Designing a nanobody against a Sandaracinus sensor protein

An arginine projects from a loop of the target, beside a short, largely hydrophobic strand and a helix bearing several aspartates. This site belongs to a two-component hybrid sensor and regulator from Sandaracinus amylolyticus, and the sequence used here may be a single domain of it.

Target sequence: MDVVIVDDHDDTREVAAEVLRLQGFAVRDFARAEDALDAMESEPPRAAIIDLTLGAMSGEDLARKLRSTGTADHVALVAMTGHTSARENEERLWDCVLIKPVDPFDLARTLRDIVAQK

Starting nanobody: QVQLQESGGGLVQAGGSLRLSCAASGNTSGIREMGWYRQAPGKERELVASIFSSGSTEYADSVKGRFTISRDNAKNTVYLQMNSLKPEDTAVYYCAAVADIGGGESGLQVAYMRYWGQGTQVTVSS

Modelled complex:
């Protein structure tokens, strides 16, 4: 399964990518939302895991751009956040919102479940 | 996990009516919203109507006054009554549910999970 990870924290991103690869995922990982956007528009993944705090471009801005082009219709959009959100009814950008910390082994199982439903 | 089963789609003439049903099963206690999306060929999937656990409803402008969403909480089922159907309502209609599902084995917390049905075809002929 082809997945994208977007997280500007290098150690966390690299560990998650390595664990997912060991679990049989084809992983493309990016520190910057702009680079991830270009890659996903060129070759959409099955799922994208996006940290909501990505410097200047927010994870929400990335998700909005993906939804607006229609290429994300077949992509499961998964957000990672450090706090509970009161956003459950506002934008409908995400297929799943996970609360950090996210154990990469639990993430692998969850991604299979999310993609099976999309 | 939540599973969604749509029914009630079909072929209808313009001006006609259809009623869609979506039954939710599985771990339904955390469901906070259920609703309907539609996708016409070559177009993006769009929200049609939603109903929240509070009872509040939301409709796309294109269906206001013609479509009504309702819920039977005892059966975990939502309905979409579609009246005065037009050819532009032709699409695959998808049921969706939103739930918050608490921690997994290692404490993974899911604040939001959207589930989809497989879709039901609605075709409106002129």
């Amino acid at each position: 399964m082809d997945v994208v990870i977007v997280d500007d924290h290098d150690d966390t991103r690299e560990v998650a990518a390595e664990v997912l690869r060991l679990q049989g995922f084809a992983v493309r990982d990016f520190a910057r939302a702009e680079d991830a956007l270009d890659a996903m528009e060129s070759e959409p993944p099955r799922a994208a895991i996006i940290d909501l705090t990505l410097g200047a471009m927010s994870g929400e801005d990335l998700a909005r751009k993906l939804r607006s082009t229609g290429t994300a219709d077949h992509v499961a959009l998964v957000a990672m956040t450090g706090h509970t959100s009161a956003r459950e009814n506002e934008e409908r950008l995400w297929d799943c919102v996970l609360i950090k910390p996210v154990d990469p082994f639990d993430l692998a199982r969850t991604l299979r479940d999310i993609v099976a439903q999309k | 996990q939540v599973q969604l089963q749509e029914s009630g789609g079909g072929l209808v003439q313009a001006g006609g009516s259809l009623r869609l049903s979506c039954a939710a099963s599985g771990n339904t206690s955390g469901i906070r919203e259920m609703g309907w999306y539609r996708q016409a060929p070559g177009k993006e999937r769009e929200l049609v109507a939603s109903i929240f656990s509070s009872g509040s409803t939301e409709y796309a402008d294109s269906v206001k006054g013609r479509f009504t969403i309702s819920r039977d909480n005892a059966k975990n089922t939502v309905y979409l009554q579609m009246n005065s159907l037009k050819p532009e309502d032709t699409a695959v209609y998808y049921c969706a549910a939103v739930a918050d599902i608490g921690g997994g084995e290692s404490g993974l917390q899911v604040a939001y999970m959207r589930y989809w049905g497989q879709g039901t075809q609605v075709t409106v002929s002129s």

All structures and effects on binding are computed predictions, presumably sensible guesses, and none has been measured. Residues are numbered sequentially along each chain, without an antibody numbering scheme.

In the starting design, binder E33 in CDR1 and E58 in CDR2 form salt bridges with that arginine, target R92. The binder's CDR3 runs alongside target residues D95 to I99, pairing with them through backbone hydrogen bonds. Each candidate is made from the baseline, the best design so far, and compared with it.

1. What does E33->D do in the binder's CDR1? Prediction: The candidate ranks lower and is set aside. E33 forms a salt bridge with target R92, whereas the aspartate version cannot be placed reliably on the target. Aspartate keeps the charge but is one carbon shorter, which suggests that reach matters as well as charge.

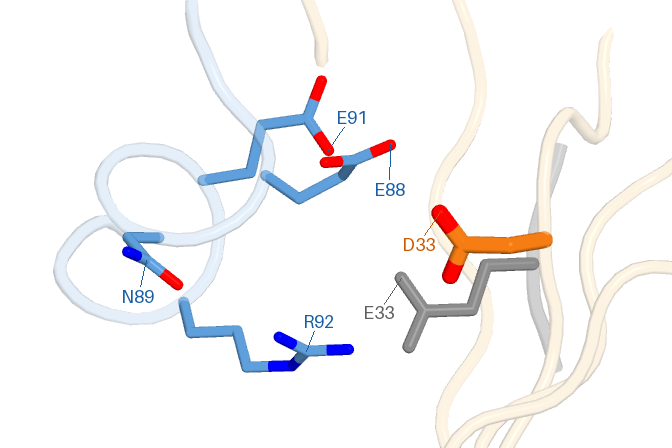
Binder mutation E33->D, with the old side chain in gray, the new one in orange, and target E88, N89, E91 and R92 in blue. Each close-up shows one of several predicted models, with close polar atoms joined by dashes; the text counts only contacts that most of the models share.

2. How does E33->P/V110->F/Y115->I fare? Prediction: It ranks far lower, and the baseline stands. Originally, binder E33 pairs with target R92, while V110 and Y115 in CDR3 rest against target L98 and Q117, respectively. No dependable arrangement emerges for the mutant. Losing the salt bridge is a plausible cause, but the mutations cannot be judged separately.

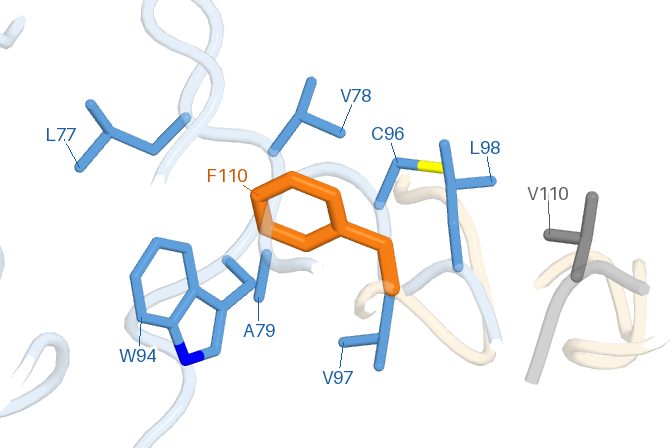
V110->F, overlaid on the baseline's pose, with target residues including C96, V97 and L98.

3. What comes of G104->W/S106->N/Y112->F, all in CDR3? Prediction: This candidate ranks higher and becomes the baseline. Binder S106 only grazes target D106, but its replacement, N106, lies against target R109 and hydrogen-bonds to target D113. Binder F112 keeps the tyrosine's packing on target W94 and V97 and its backbone bond to V97, while exchanging contact with target D95 for N89. Neither glycine nor tryptophan at binder position 104 makes a consistent contact at this stage. Binder R114 now sits near the like charge of target R92 instead of R67. The asparagine's contacts may help, though no single mutation can take the credit.

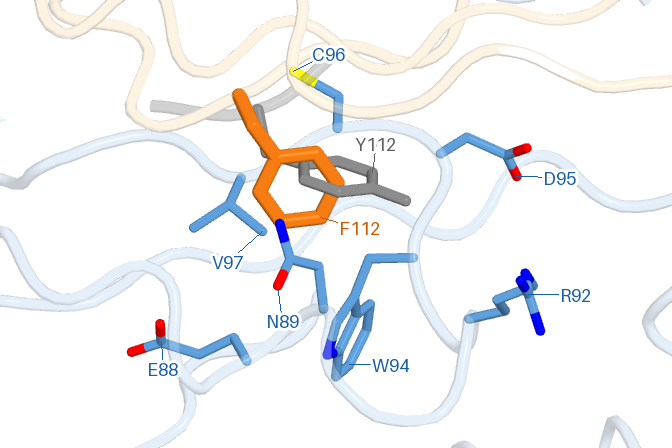
Y112->F among target residues including N89, W94, D95 and V97.

4. What if CDR1 carries E33->L? Prediction: The design ranks far lower, so E33 stays. Leucine is roughly the size of glutamate but cannot form its salt bridge with target R92, and the mutant has no clear placement. A hydrophobic side chain appears to be a poor substitute for the acid.

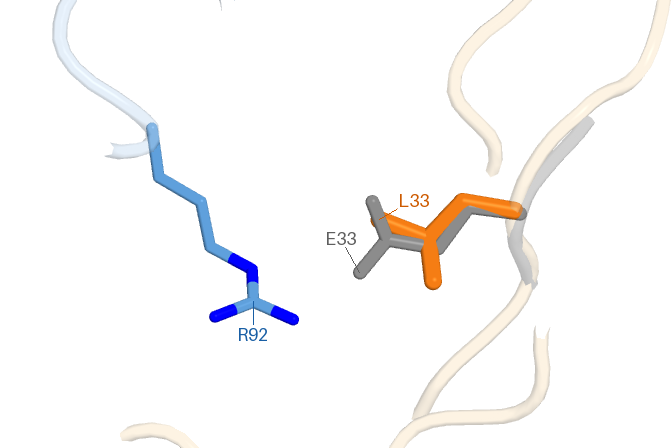
E33->L, superimposed on the baseline's pose, beside target R92.

5. Where does R114->H, late in CDR3, leave the design? Prediction: It ranks lower and is dropped. Histidine preserves the arginine's backbone hydrogen bond and packing with target D95, and it removes a positive charge from near target R92. That would seem helpful, so the contacts do not explain the result.

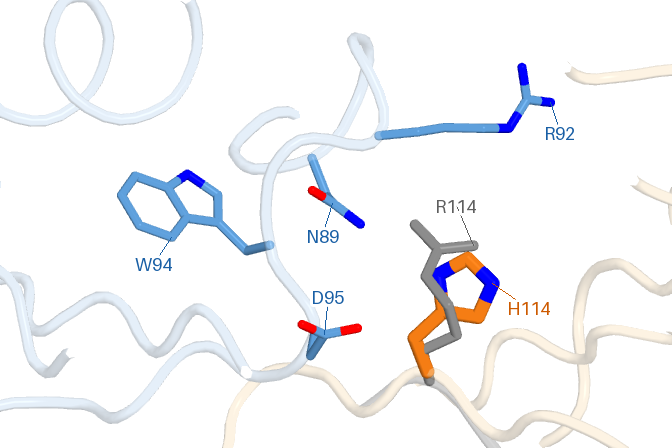
R114->H with target N89, R92, W94 and D95.

6. What is the effect of G107->R in CDR3? Prediction: The candidate ranks about level with the baseline, which is kept. Glycine just brushes target D106, while arginine forms a salt bridge with it. The attraction may be offset by the cost of shedding water or of losing glycine's flexibility.

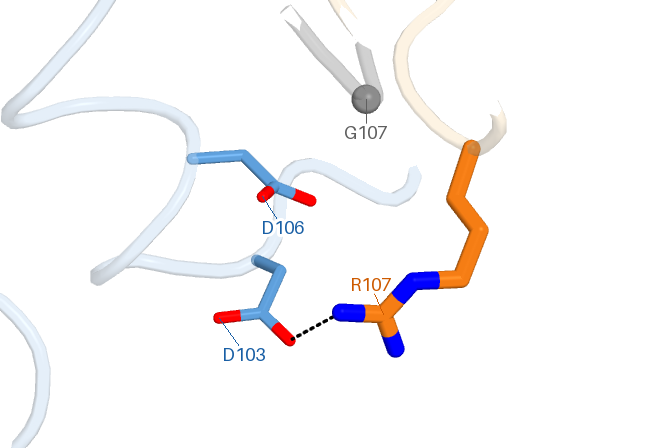
G107->R beside target D103 and D106.

7. How does L108->I in CDR3 compare? Prediction: The ranking is essentially unchanged, and leucine is retained. Both side chains lie against target L98, V102 and D106. Isoleucine trades target T110 for L107, and binder A111 picks up contact with target T84. The isomers apparently cover this patch about equally well.

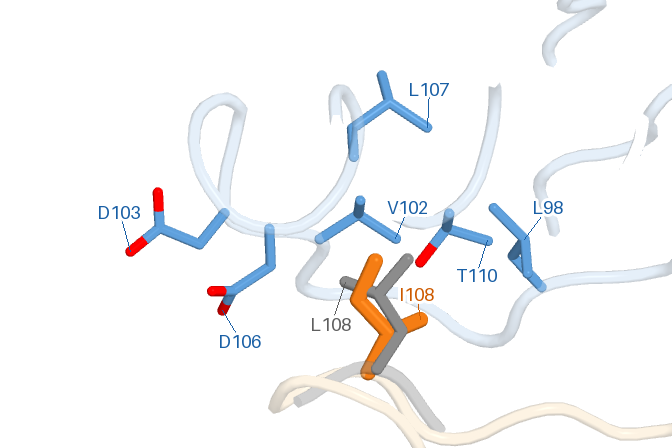
L108->I with target residues including L98, V102, D106, L107 and T110.

8. What happens with E33->G/F52->L/Q109->I, one mutation in each CDR? Prediction: The combination ranks far lower and is discarded. In the baseline, binder E33 pairs with target R92, which binder F52 lightly touches, and binder Q109 has packing and a backbone bond with target I99. The mutant's position is too uncertain to assign contacts. The single mutations at position 33 make glycine a suspect, although the other changes may contribute.

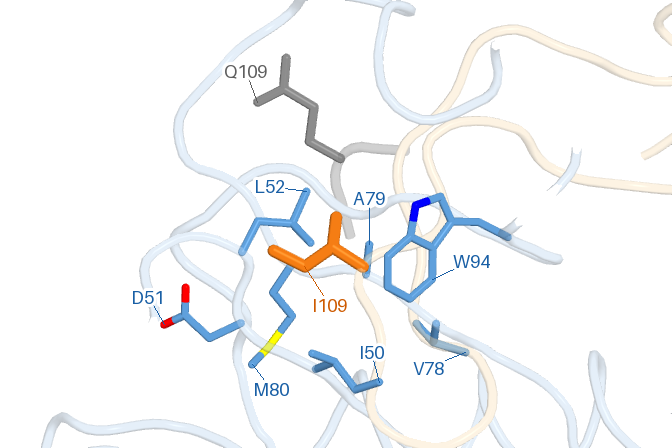
Q109->I, placed in the baseline's pose, with target residues including I50, D51, L52 and M80.

9. What follows from D100->L, early in CDR3? Prediction: The result ranks lower, leaving the baseline as it is. Binder D100 makes only marginal contact with target N89, and leucine finds no lasting partner. So small a contact change explains little; the aspartate might instead support the loop's shape.

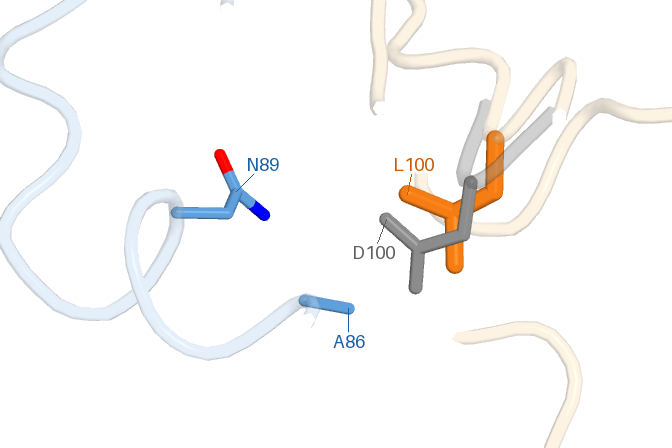
D100->L with target A86 and N89.

10. And A111->L, in the stretch of CDR3 that pairs with the target strand? Prediction: It ranks higher and is carried forward. Like alanine, leucine makes a backbone bond to target V97 and sits against V97 and I99, but it also reaches target T84. The larger side chain probably buries more hydrophobic surface without disturbing the pairing.

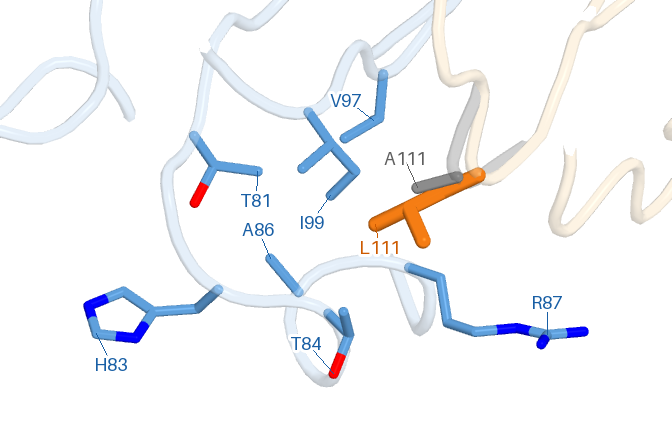
A111->L among target residues including T84, A86, V97 and I99.

11. How does the design respond to D100->Y? Prediction: This candidate ranks lower, and D100 remains. The aspartate has no persistent target contact in this baseline, whereas tyrosine leans on target A86 and E91 and hydrogen-bonds to E91. These added contacts do not account for the decline. As with leucine, the cost may lie in what aspartate does for the binder's own loop.

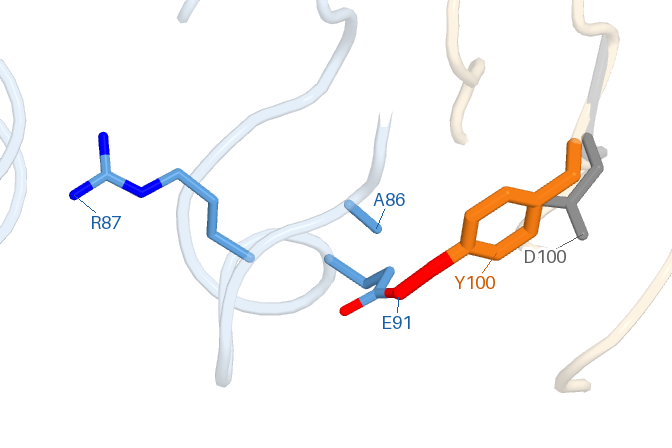
D100->Y with target A86, R87 and E91.

12. What does E33->W bring? Prediction: It ranks far lower and is not kept. The salt bridge with target R92 gives way to a glancing contact with target E91. Binder R32 gains a salt bridge with E91, and binder V98 packs against the same residue. Binder F112 shifts from target N89 to E90, and binder V110 loses target L98. The rearrangement seems unable to make up for the missing glutamate.

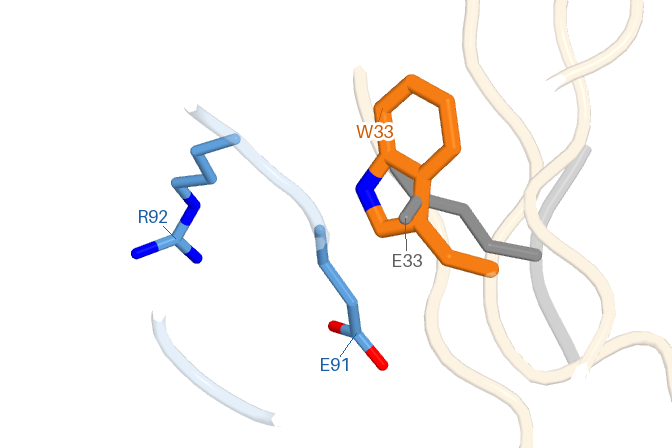
E33->W beside target E91 and R92.

13. Where does L108->T place the design? Prediction: The candidate ranks far higher and takes over as the baseline. Threonine keeps leucine's packing on target L98, V102 and D106, while giving up L107 and T110. It adds a hydrogen bond to the backbone of target D103 and bonds to target D106 through both side chain and backbone. Elsewhere, binder framework residues Y37 and L47 settle against target R92, with Y37 also hydrogen-bonding to it. Binder N106 loses its bond to target D113, and binder M113 leaves target I114. Since isoleucine makes little difference here, the likely advantage is a small side chain whose hydroxyl suits the patch's polar rim.

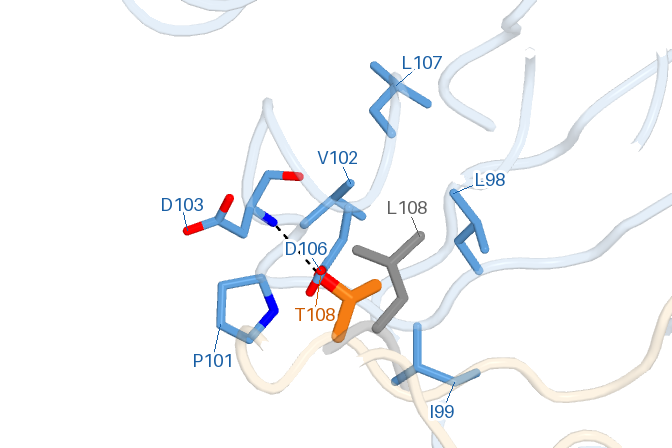
L108->T with target residues including L98, V102, D103 and D106.

14. What results from T108->V/F112->L/R114->N in CDR3? Prediction: Together they rank far lower, so none is adopted. The mutant yields no trustworthy complex. Valine lacks the hydroxyl that binder T108 offers target D103 and D106, leucine removes the ring lying against target N89, W94 and V97, and asparagine shortens the side chain resting on target D95. Any of these could contribute.

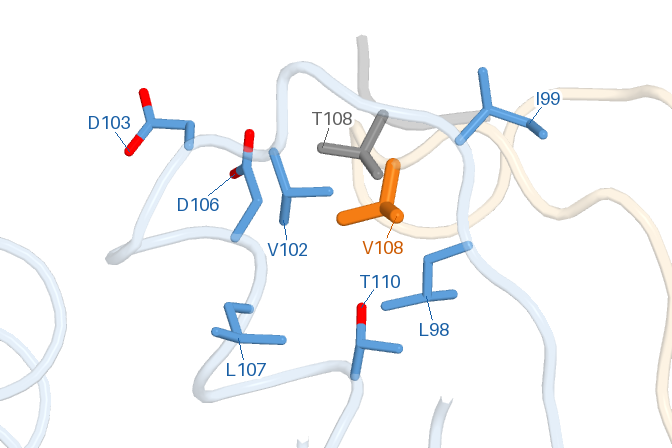
T108->V among target residues including L98, V102, D103 and D106.

15. How about G107->S/F112->K/Y115->F? Prediction: This set ranks far lower, and the baseline holds. Before mutation, the backbone of binder G107 bonds to target D106, binder F112 covers target W94 and V97, and binder Y115 bonds to target D113 while resting on Q117. Afterwards, the binding geometry is unresolved. Putting lysine's charge against a hydrophobic patch may be costly, but so may losing glycine's flexibility or tyrosine's hydroxyl.

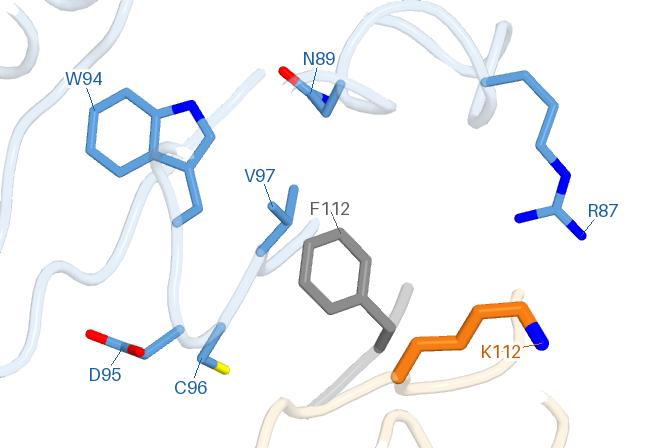
F112->K, overlaid on the baseline's pose, with target residues including N89, W94 and V97.

16. What does G107->K/M113->G/R114->H do? Prediction: It ranks far lower and is left behind. In the baseline, binder G107 bonds to target D106, binder M113 lies against target C96 and D113, and binder R114 pairs with target D95. The mutant settles into no convincing position. R114->H alone ranks lower in an earlier baseline, and glycine could remove packing and loosen the paired strand, but each mutation's share is unknown.

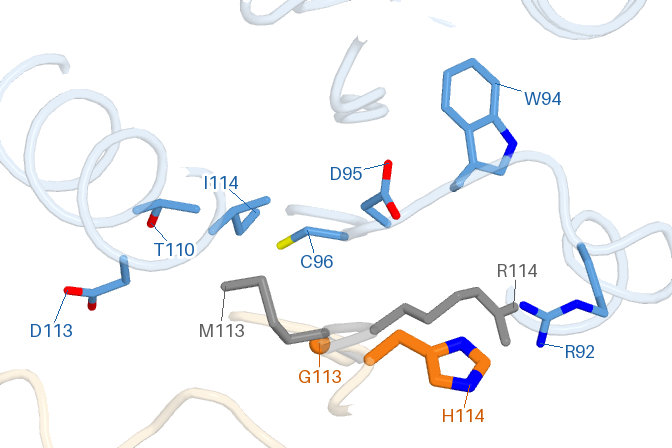
R114->H and M113->G with target residues including R92, D95, C96 and D113.

The best design overall is candidate 13, which carries G104->W/S106->N/L108->T/A111->L/Y112->F. It ranks far higher than the starting nanobody, and its interface is predicted with confidence.

Final sequence: QVQLQESGGGLVQAGGSLRLSCAASGNTSGIREMGWYRQAPGKERELVASIFSSGSTEYADSVKGRFTISRDNAKNTVYLQMNSLKPEDTAVYYCAAVADIGGWENGTQVLFMRYWGQGTQVTVSS

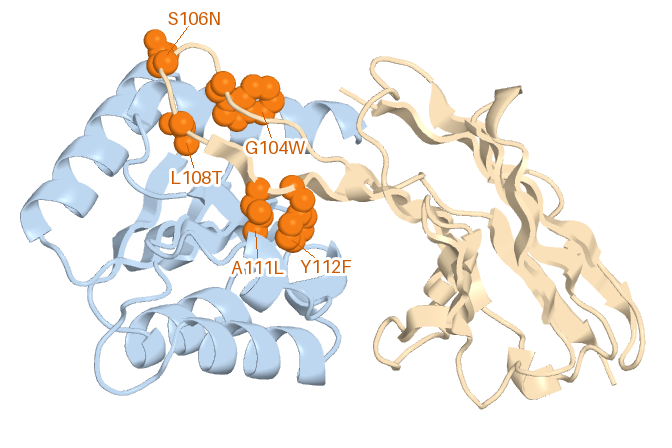
The whole final complex, with the target in pale blue, the binder in pale orange and the side chains that differ from the start as orange spheres.

What does this target want from a binder? The predictions favor a cradle for target R92, built from binder glutamates E33 and E58 with packing from Y37 and L47. The evidence is strongest for E33, since every candidate that replaces it ranks lower, even with aspartate.

They also favor a CDR3 whose backbone pairs with target D95, V97 and I99. Along this stretch of the binder, leucine is preferred to alanine at 111, and arginine to histidine at 114. An aromatic ring at 112 and methionine at 113 supply packing, although both are changed only alongside other mutations.

Near target D103 and D106, the predicted preference is for a small, hydrogen-bonding threonine at binder position 108. In the final model, binder N106 and G107 also bond to target D106, and binder W104 lies against target D106, R109 and T110, though its individual value is untested.

The predictions argue against replacing binder E33, putting leucine or tyrosine in place of binder D100, or making combined changes that strip out binder F112 or M113. An extra contact alone, as with arginine at binder position 107 or tyrosine at 100, is not enough to improve predicted binding.